Client: The target is a DUF1883 domain-containing protein from Achromobacter sp. AONIH1.

Target sequence: MDFLHKREYLHEGDVVVVDCSHRCNIWVTNDTNFSNYKNGRQYRGYGGGYTQLPARIPIPSTGYWNITLDLGGGSANIRHSIQILKA

Starting nanobody, numbered sequentially along the chain: QVQLQESGGGTVQPGGSLKLSCSAAPESFGNINTMGWFRQAPGQEREFVAGINRLDDRTYYADSVKGRFTISRDNAMNAVYLQMNSVKAEDTAVYYCAASFRPLLRPRASSFGYWGQGTQVTVSS

Folding the sequences together gives this model.
């Protein structure tokens, strides 16, 4: 599996807090952009590459969001945590 | 949208060499995280041949071509190349260039979002 993925129903103002044992890319996307990500198409989302952890990503609107962690094409066993801070 | 343009296909004798090229527009090329080559012979499924990652130039090869084919990247020409050496009759196929905006650990066809039109390679026996 090239990435870790969790789909969550979140509310505007919630904050996704991600910690990871390695430098990783963290994306928060809607369903359409997650599909684009999974299939290698151009995608948009909130996040990116984080060197300072834990990362904090605010949720801009209520709905389903996809939280994705990857190593930017690298390979390693990663330890991670995903927490949701309710608004 | 990403448009990929292949070139370099043709007829080659067994044991010979051929070089395929795949280019993209400059604004697309710099954002593509993985590029690769797939091939499809008549009546068969498209199979992976070779791939290269943008960030570290890490390369991947199918076992059937390892040691004979080399993939490379040329940022100045906004292109990747497939050098095919010691070609065999089994290498006869349409070769497709493919691109993914996602960094890939194991390149699979379903993980590539953009494809070229294909270029025919024929190894005449």
């Amino acid at each position: 599996m090239d990435f870790l993925h969790k789909r969550e129903y979140l509310h505007e103002g919630d904050v996704v807090v991600v910690d990871c044992s390695h430098r990783c890319n963290i994306w928060v996307t809607n369903d359409t952009n997650f599909s684009n990500y999974k299939n290698g198409r151009q995608y948009r989302g909130y996040g990116g590459g984080y060197t300072q952890l834990p990362a904090r990503i605010p949720i801009p609107s209520t709905g389903y969001w996809n939280i994705t962690l990857d190593l930017g094409g690298g390979s390693a066993n990663i330890r991670h945590s995903i927490q949701i801070l309710k608004a | 949208q990403v448009q990929l343009q292949e070139s370099g296909g043709g007829t080659v004798q067994p044991g010979g060499s051929l070089k395929l090229s795949c280019s993209a527009a400059p604004e697309s090329f710099g954002n593509i995280n993985t590029m690769g080559w797939f091939r499809q012979a008549p009546g068969q499924e498209r199979e992976f041949v070779a791939g290269i990652n943008r960030l570290d130039d890490r390369t991947y090869y199918a076992d059937s071509v390892k040691g004979r084919f080399t993939i490379s990247r040329d940022n100045a020409m906004n292109a990747v190349y497939l050098q095919m050496n010691s070609v065999k009759a089994e290498d006869t196929a349409v070769y497709y260039c493919a691109a993914s905006f996602r960094p890939l650990l194991r390149p699979r066809a379903s993980s590539f979002g953009y494809w070229g039109q294909g270029t025919q390679v024929t190894v005449s026996s």

Consultant: Every structure and binding effect here is computed rather than measured.

Client: For binding to the target, is the P103V candidate, in CDR3, an upgrade or a downgrade?

Consultant: A predicted downgrade. Proline rests against target G72, whereas valine leaves no reliable binding pose. Proline's ring restricts the backbone, so it may hold the loop in shape.

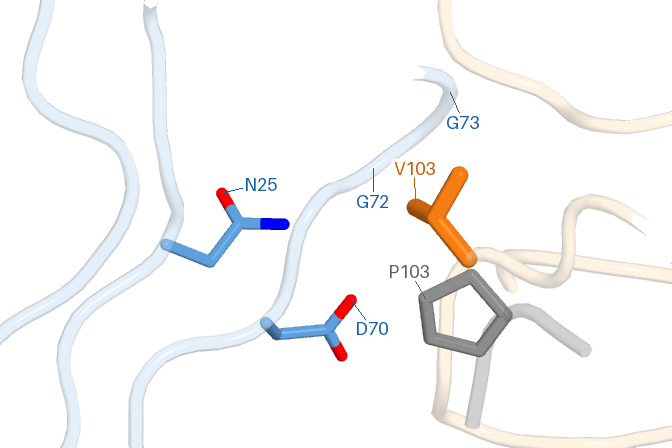
P103V beside target D70, G72 and G73, with the old side chain gray, the new one orange and target residues blue. Only one of the repeated predictions is pictured each time, with dashes for its possible hydrogen bonds; the description keeps to bonds found in a majority of the models.

Client: Which direction does binding move with P103D?

Consultant: Downward, in the prediction. Again the complex cannot be placed with confidence. Since both a hydrophobic and an acidic replacement fall short, proline's shape against target G72 is probably what matters.

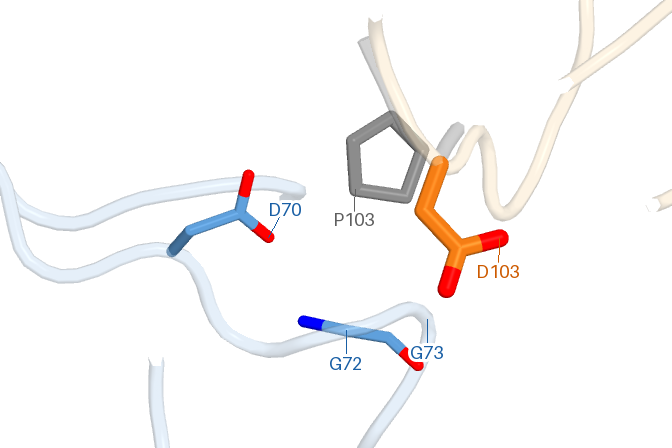
P103D with target D70, G72 and G73.

Client: After L105A in CDR3, does the nanobody bind more or less avidly?

Consultant: More avidly, as modelled, so this becomes the current lead. Leucine lies against target D2 and G73 through S75. Alanine gives up the latter stretch but still touches D2, and the backbones of binder A105 and R106 now hydrogen-bond to that aspartate. Binder R58 also gains a hydrogen bond to the target's G73 backbone. The smaller side chain may let the loop settle closer.

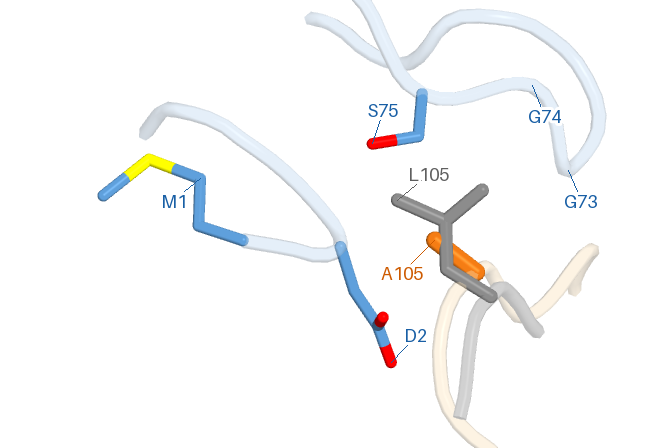
L105A with target D2, G73, G74 and S75.

Client: Would you expect S111D to help the current lead engage the target?

Consultant: No, I'd expect it to hinder engagement. This CDR3 serine only grazes target D2 and K38 through G40. Aspartate puts a negative charge near D2, and the two probably repel.

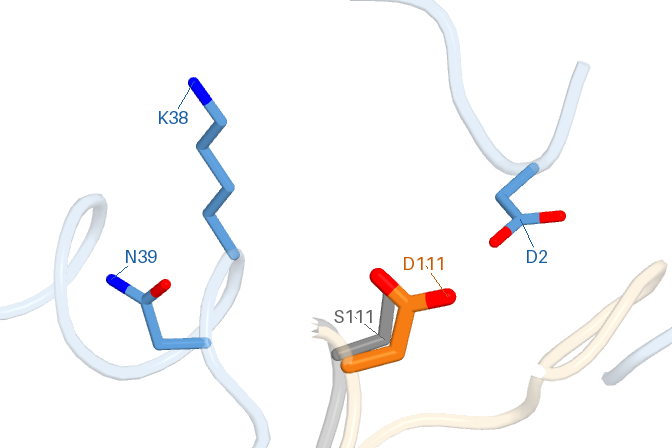
S111D with target D2, K38 and N39.

Client: Should I prioritize R106H, also in CDR3, when choosing which binders to make?

Consultant: There's no particular reason to; predicted binding is about the same, so arginine stays. Histidine adds contact with target M1 and keeps the hydrogen bond to D2. That bond uses the binder's backbone, which may explain why the side chain can change.

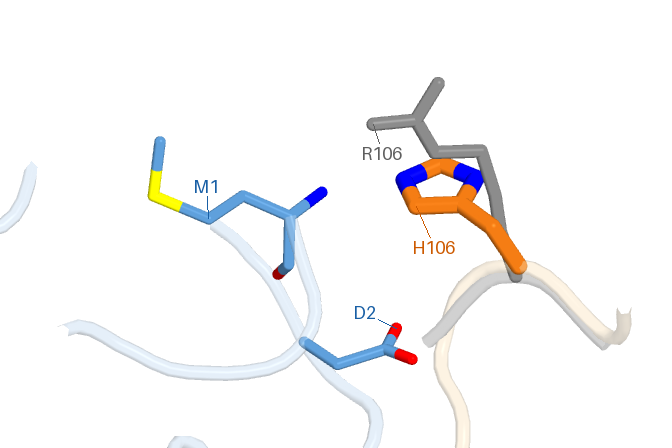
R106H with target M1 and D2.

Client: Is binding lost with R58S, in CDR2?

Consultant: Yes, predicted binding declines sharply. Arginine hydrogen-bonds to the target's G73 backbone, while the much shorter serine makes no lasting contact. Binder A105 also trades its contact with target D2 for G73, and both backbone bonds to D2 disappear. R58 therefore seems to help seat CDR3.

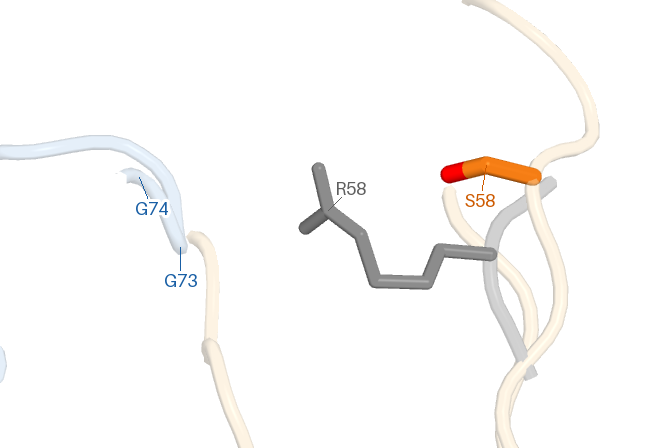
R58S with target G73 and G74.

Client: Is the L104F candidate an upgrade or a downgrade?

Consultant: A large predicted downgrade. This CDR3 leucine only brushes target D2 and G73, yet phenylalanine leaves no dependable pose. The rigid ring may crowd the loop, though those light contacts don't establish a cause.

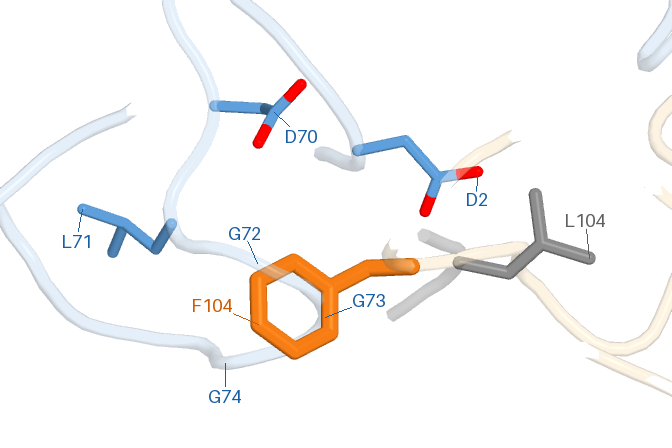
L104F laid onto the earlier design's pose, with target D2 and D70 through G74.

Client: Which way does binding move with R102E in CDR3?

Consultant: Steeply downward, by the prediction. Arginine forms a salt bridge with target D2, lies against F3, Y37 and K38, and hydrogen-bonds to the backbones of the last two. With glutamate, no convincing complex emerges. Reversing the charge likely turns attraction to D2 into repulsion, and glutamate's side chain cannot donate those hydrogen bonds.

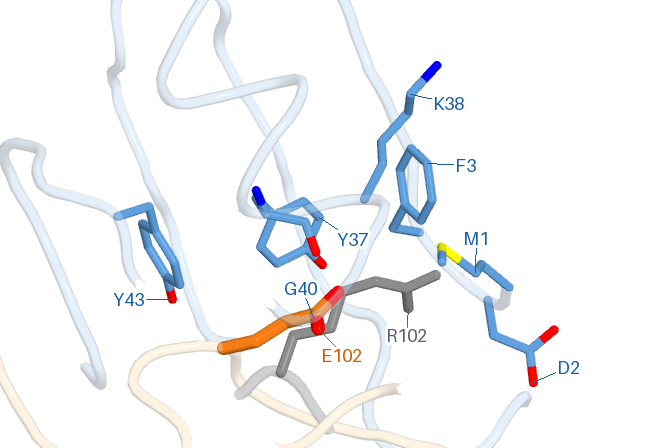
R102E with target D2, F3, Y37 and K38.

Client: After R58K, does the nanobody bind more or less avidly?

Consultant: Less avidly, the prediction suggests. Lysine keeps the positive charge but loses the bond to target G73 and finds no stable substitute. Taken with serine, this suggests the position needs arginine's reach and its branched hydrogen-bonding tip.

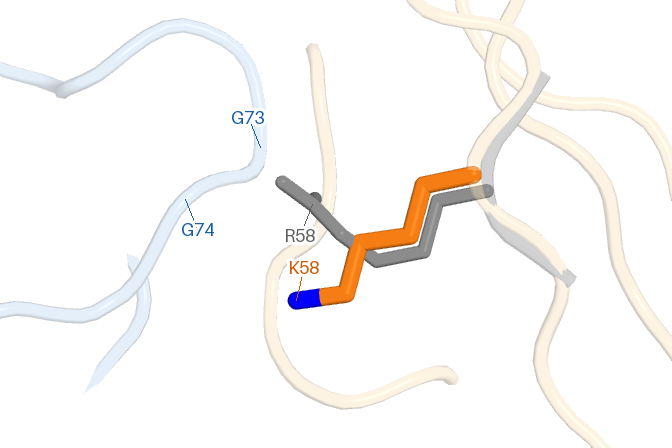
R58K with target G73 and G74.

Client: Would you expect G113R, in CDR3, to help engagement?

Consultant: No, it's predicted to hinder it badly. Glycine makes a backbone-to-backbone hydrogen bond with target N39, and with arginine the pose becomes uncertain. Such a close approach may leave no room for a large side chain.

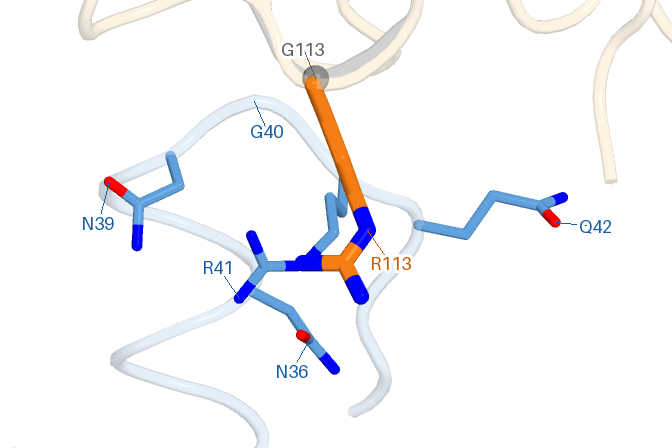
G113R laid onto the earlier design's pose, with target N39, G40 and R41.

Client: Should I prioritize S100K?

Consultant: No, deprioritize it; computed binding falls a long way. This CDR3 serine just skims target G40, and the lysine candidate has no well-defined placement. A long, charged side chain may be hard to fit here, even though serine contributes little direct contact.

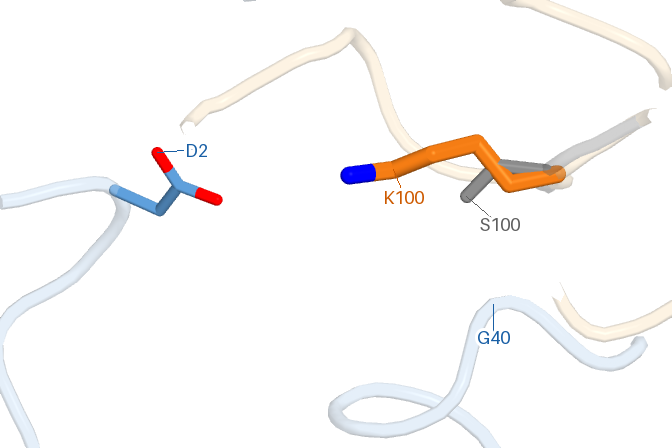
S100K laid onto the earlier design's pose, with target D2 and G40.

Client: Is binding lost with D56G, in CDR2?

Consultant: No, a large gain is predicted, and the current lead now carries D56G/L105A. Neither aspartate nor glycine touches the target consistently, so contacts don't explain it. Glycine might let CDR2 adopt a more suitable shape near binder R58, or removing a negative charge might help, but both are conjecture.

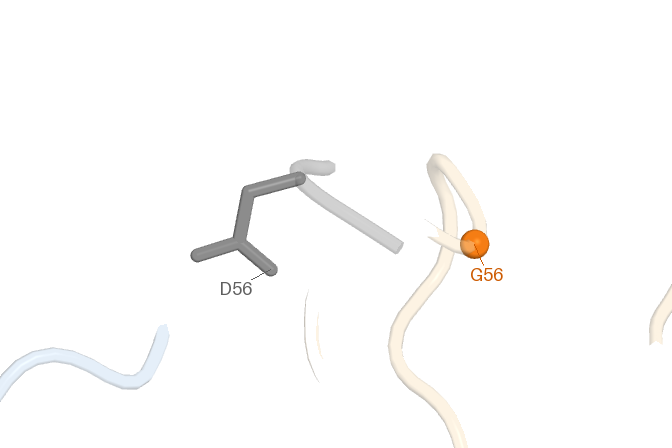
D56G, with the old binder laid onto the new pose and no target residue close enough to draw.

Client: Is F112H, in CDR3, an upgrade or a downgrade?

Consultant: A downgrade from the current lead, as modelled. Both rings make only glancing contact with target N39, so the interface offers no clear reason. The more hydrophobic phenylalanine may support the nanobody's own loop.

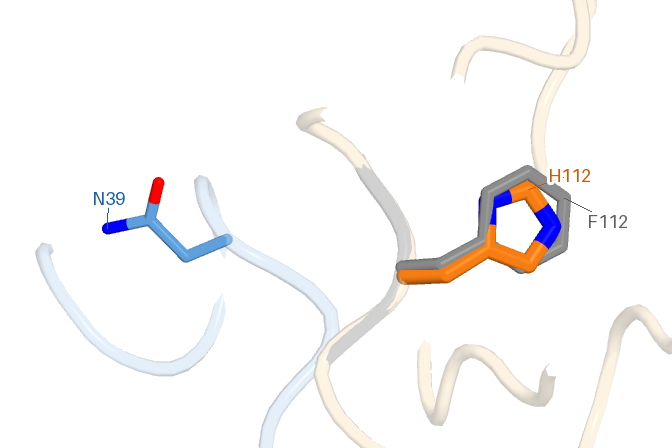
F112H with target N39.

Client: Which direction does binding take with F112Y?

Consultant: Far downward, in the prediction. Contact with target N39 remains marginal, but binder R106 loses its backbone bond to target D2. Both swaps here add polarity to the ring, which could disturb the internal packing that positions CDR3.

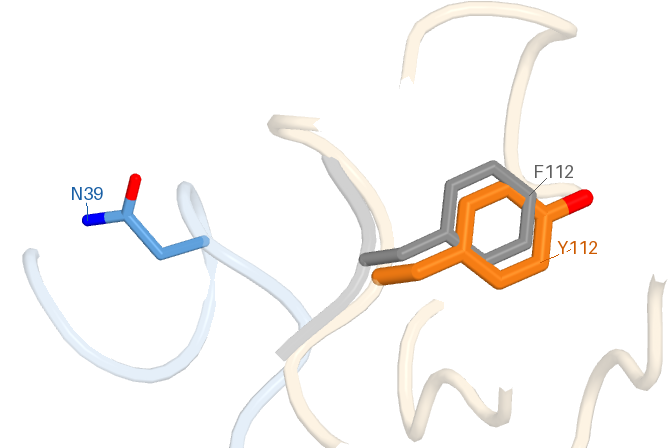
F112Y with target N39.

Client: After Y114F, at the end of CDR3, is binding more or less avid?

Consultant: Much less avid, as computed. Phenylalanine still lies against target R41 but lacks tyrosine's hydrogen bond to the Q42 backbone. Binder P103 also loses a contact with target D70 that it has in the current lead, and a new bond from binder Y60 to the target's G73 backbone doesn't compensate. The hydroxyl appears to be an important anchor.

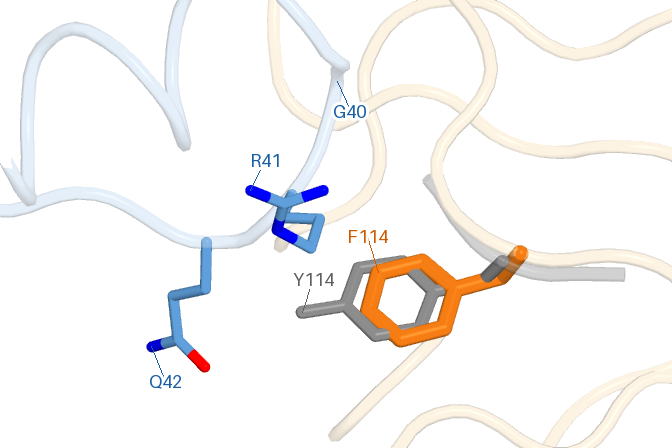
Y114F with target G40, R41 and Q42.

Client: Would you expect P103E to help the nanobody engage?

Consultant: No, I'd expect a severe setback. Proline sits against target D70 and G72. Glutamate keeps the G72 contact but brings its negative charge near D70, and binder R102 loses its bond to the target's Y37 backbone. Repulsion probably adds to the cost of losing proline, a cost valine shows without any charge.

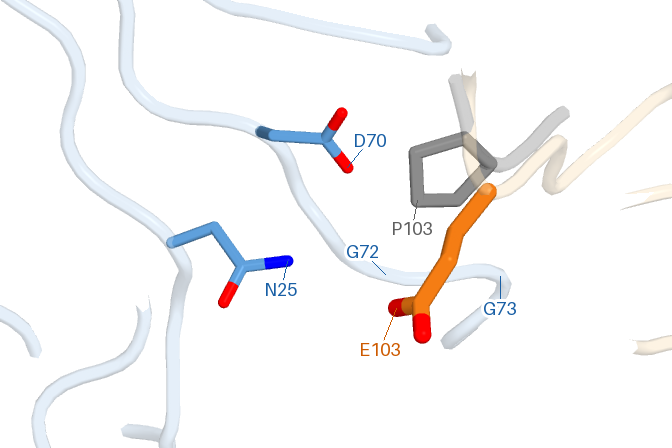
P103E with target N25, D70, G72 and G73.

Client: Should I prioritize G113F?

Consultant: No; predicted binding falls heavily. Where glycine bonds to the backbone of target N39, phenylalanine gives no trustworthy pose. An aromatic and a charged side chain fare alike, which points to bulk, or to a backbone conformation that favors glycine.

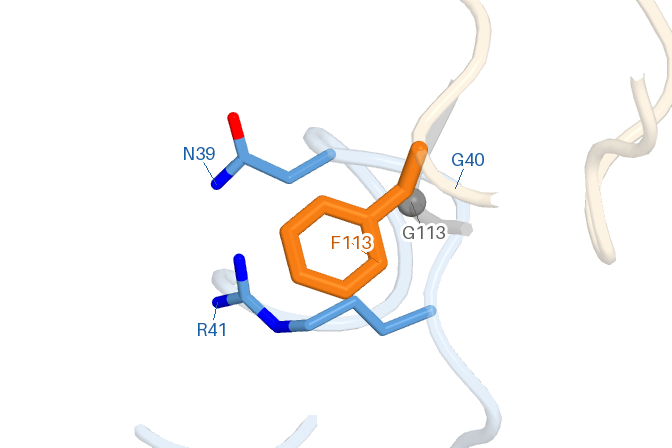
G113F with target N39, G40 and R41.

Client: Which design comes out best overall?

Consultant: The D56G/L105A candidate. It is predicted to bind far better than the starting nanobody, with moderate confidence in the modelled interface.

Its sequence: QVQLQESGGGTVQPGGSLKLSCSAAPESFGNINTMGWFRQAPGQEREFVAGINRLGDRTYYADSVKGRFTISRDNAMNAVYLQMNSVKAEDTAVYYCAASFRPLARPRASSFGYWGQGTQVTVSS

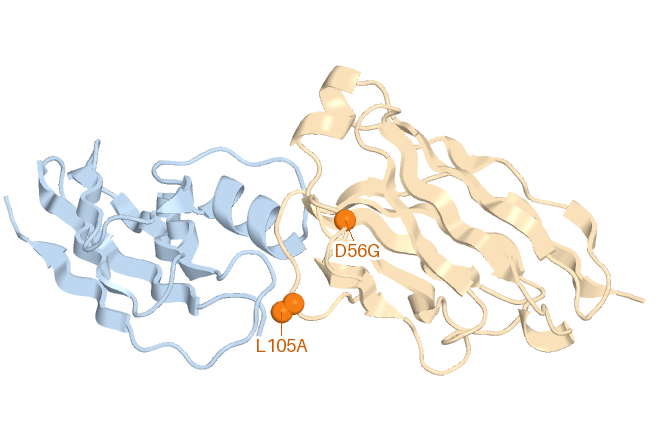
The whole final complex, with the target pale blue, the binder pale orange and the D56G/L105A positions as orange spheres.

Client: What does this target want from a binder?

Consultant: The predictions favor a binder that engages target D2 and hydrogen-bonds to the target's backbone along Y37 through Q42 and at G73. CDR3 does most of this. Binder R102 supplies the salt bridge to D2, while a small alanine at 105 seems to let the backbone at 105 and 106 bond to the same residue. Position 106 accepts arginine or histidine.

Binder F101, never swapped, bonds backbone to backbone with target G40 and lies against R41 through Y43. Elsewhere on the binder, the predictions favor proline at 103 against target D70 and G72, glycine at 113 beside target N39, and tyrosine at 114, whose hydroxyl reaches target Q42. In CDR2, they favor arginine at 58 to reach target G73, and glycine over aspartate at 56.

They disfavor acidic side chains near target D2 or D70 and added bulk at binder positions 100, 104 and 113. Even conservative swaps such as R58K, F112Y and Y114F cost predicted binding, so similar chemistry is no guarantee against this target.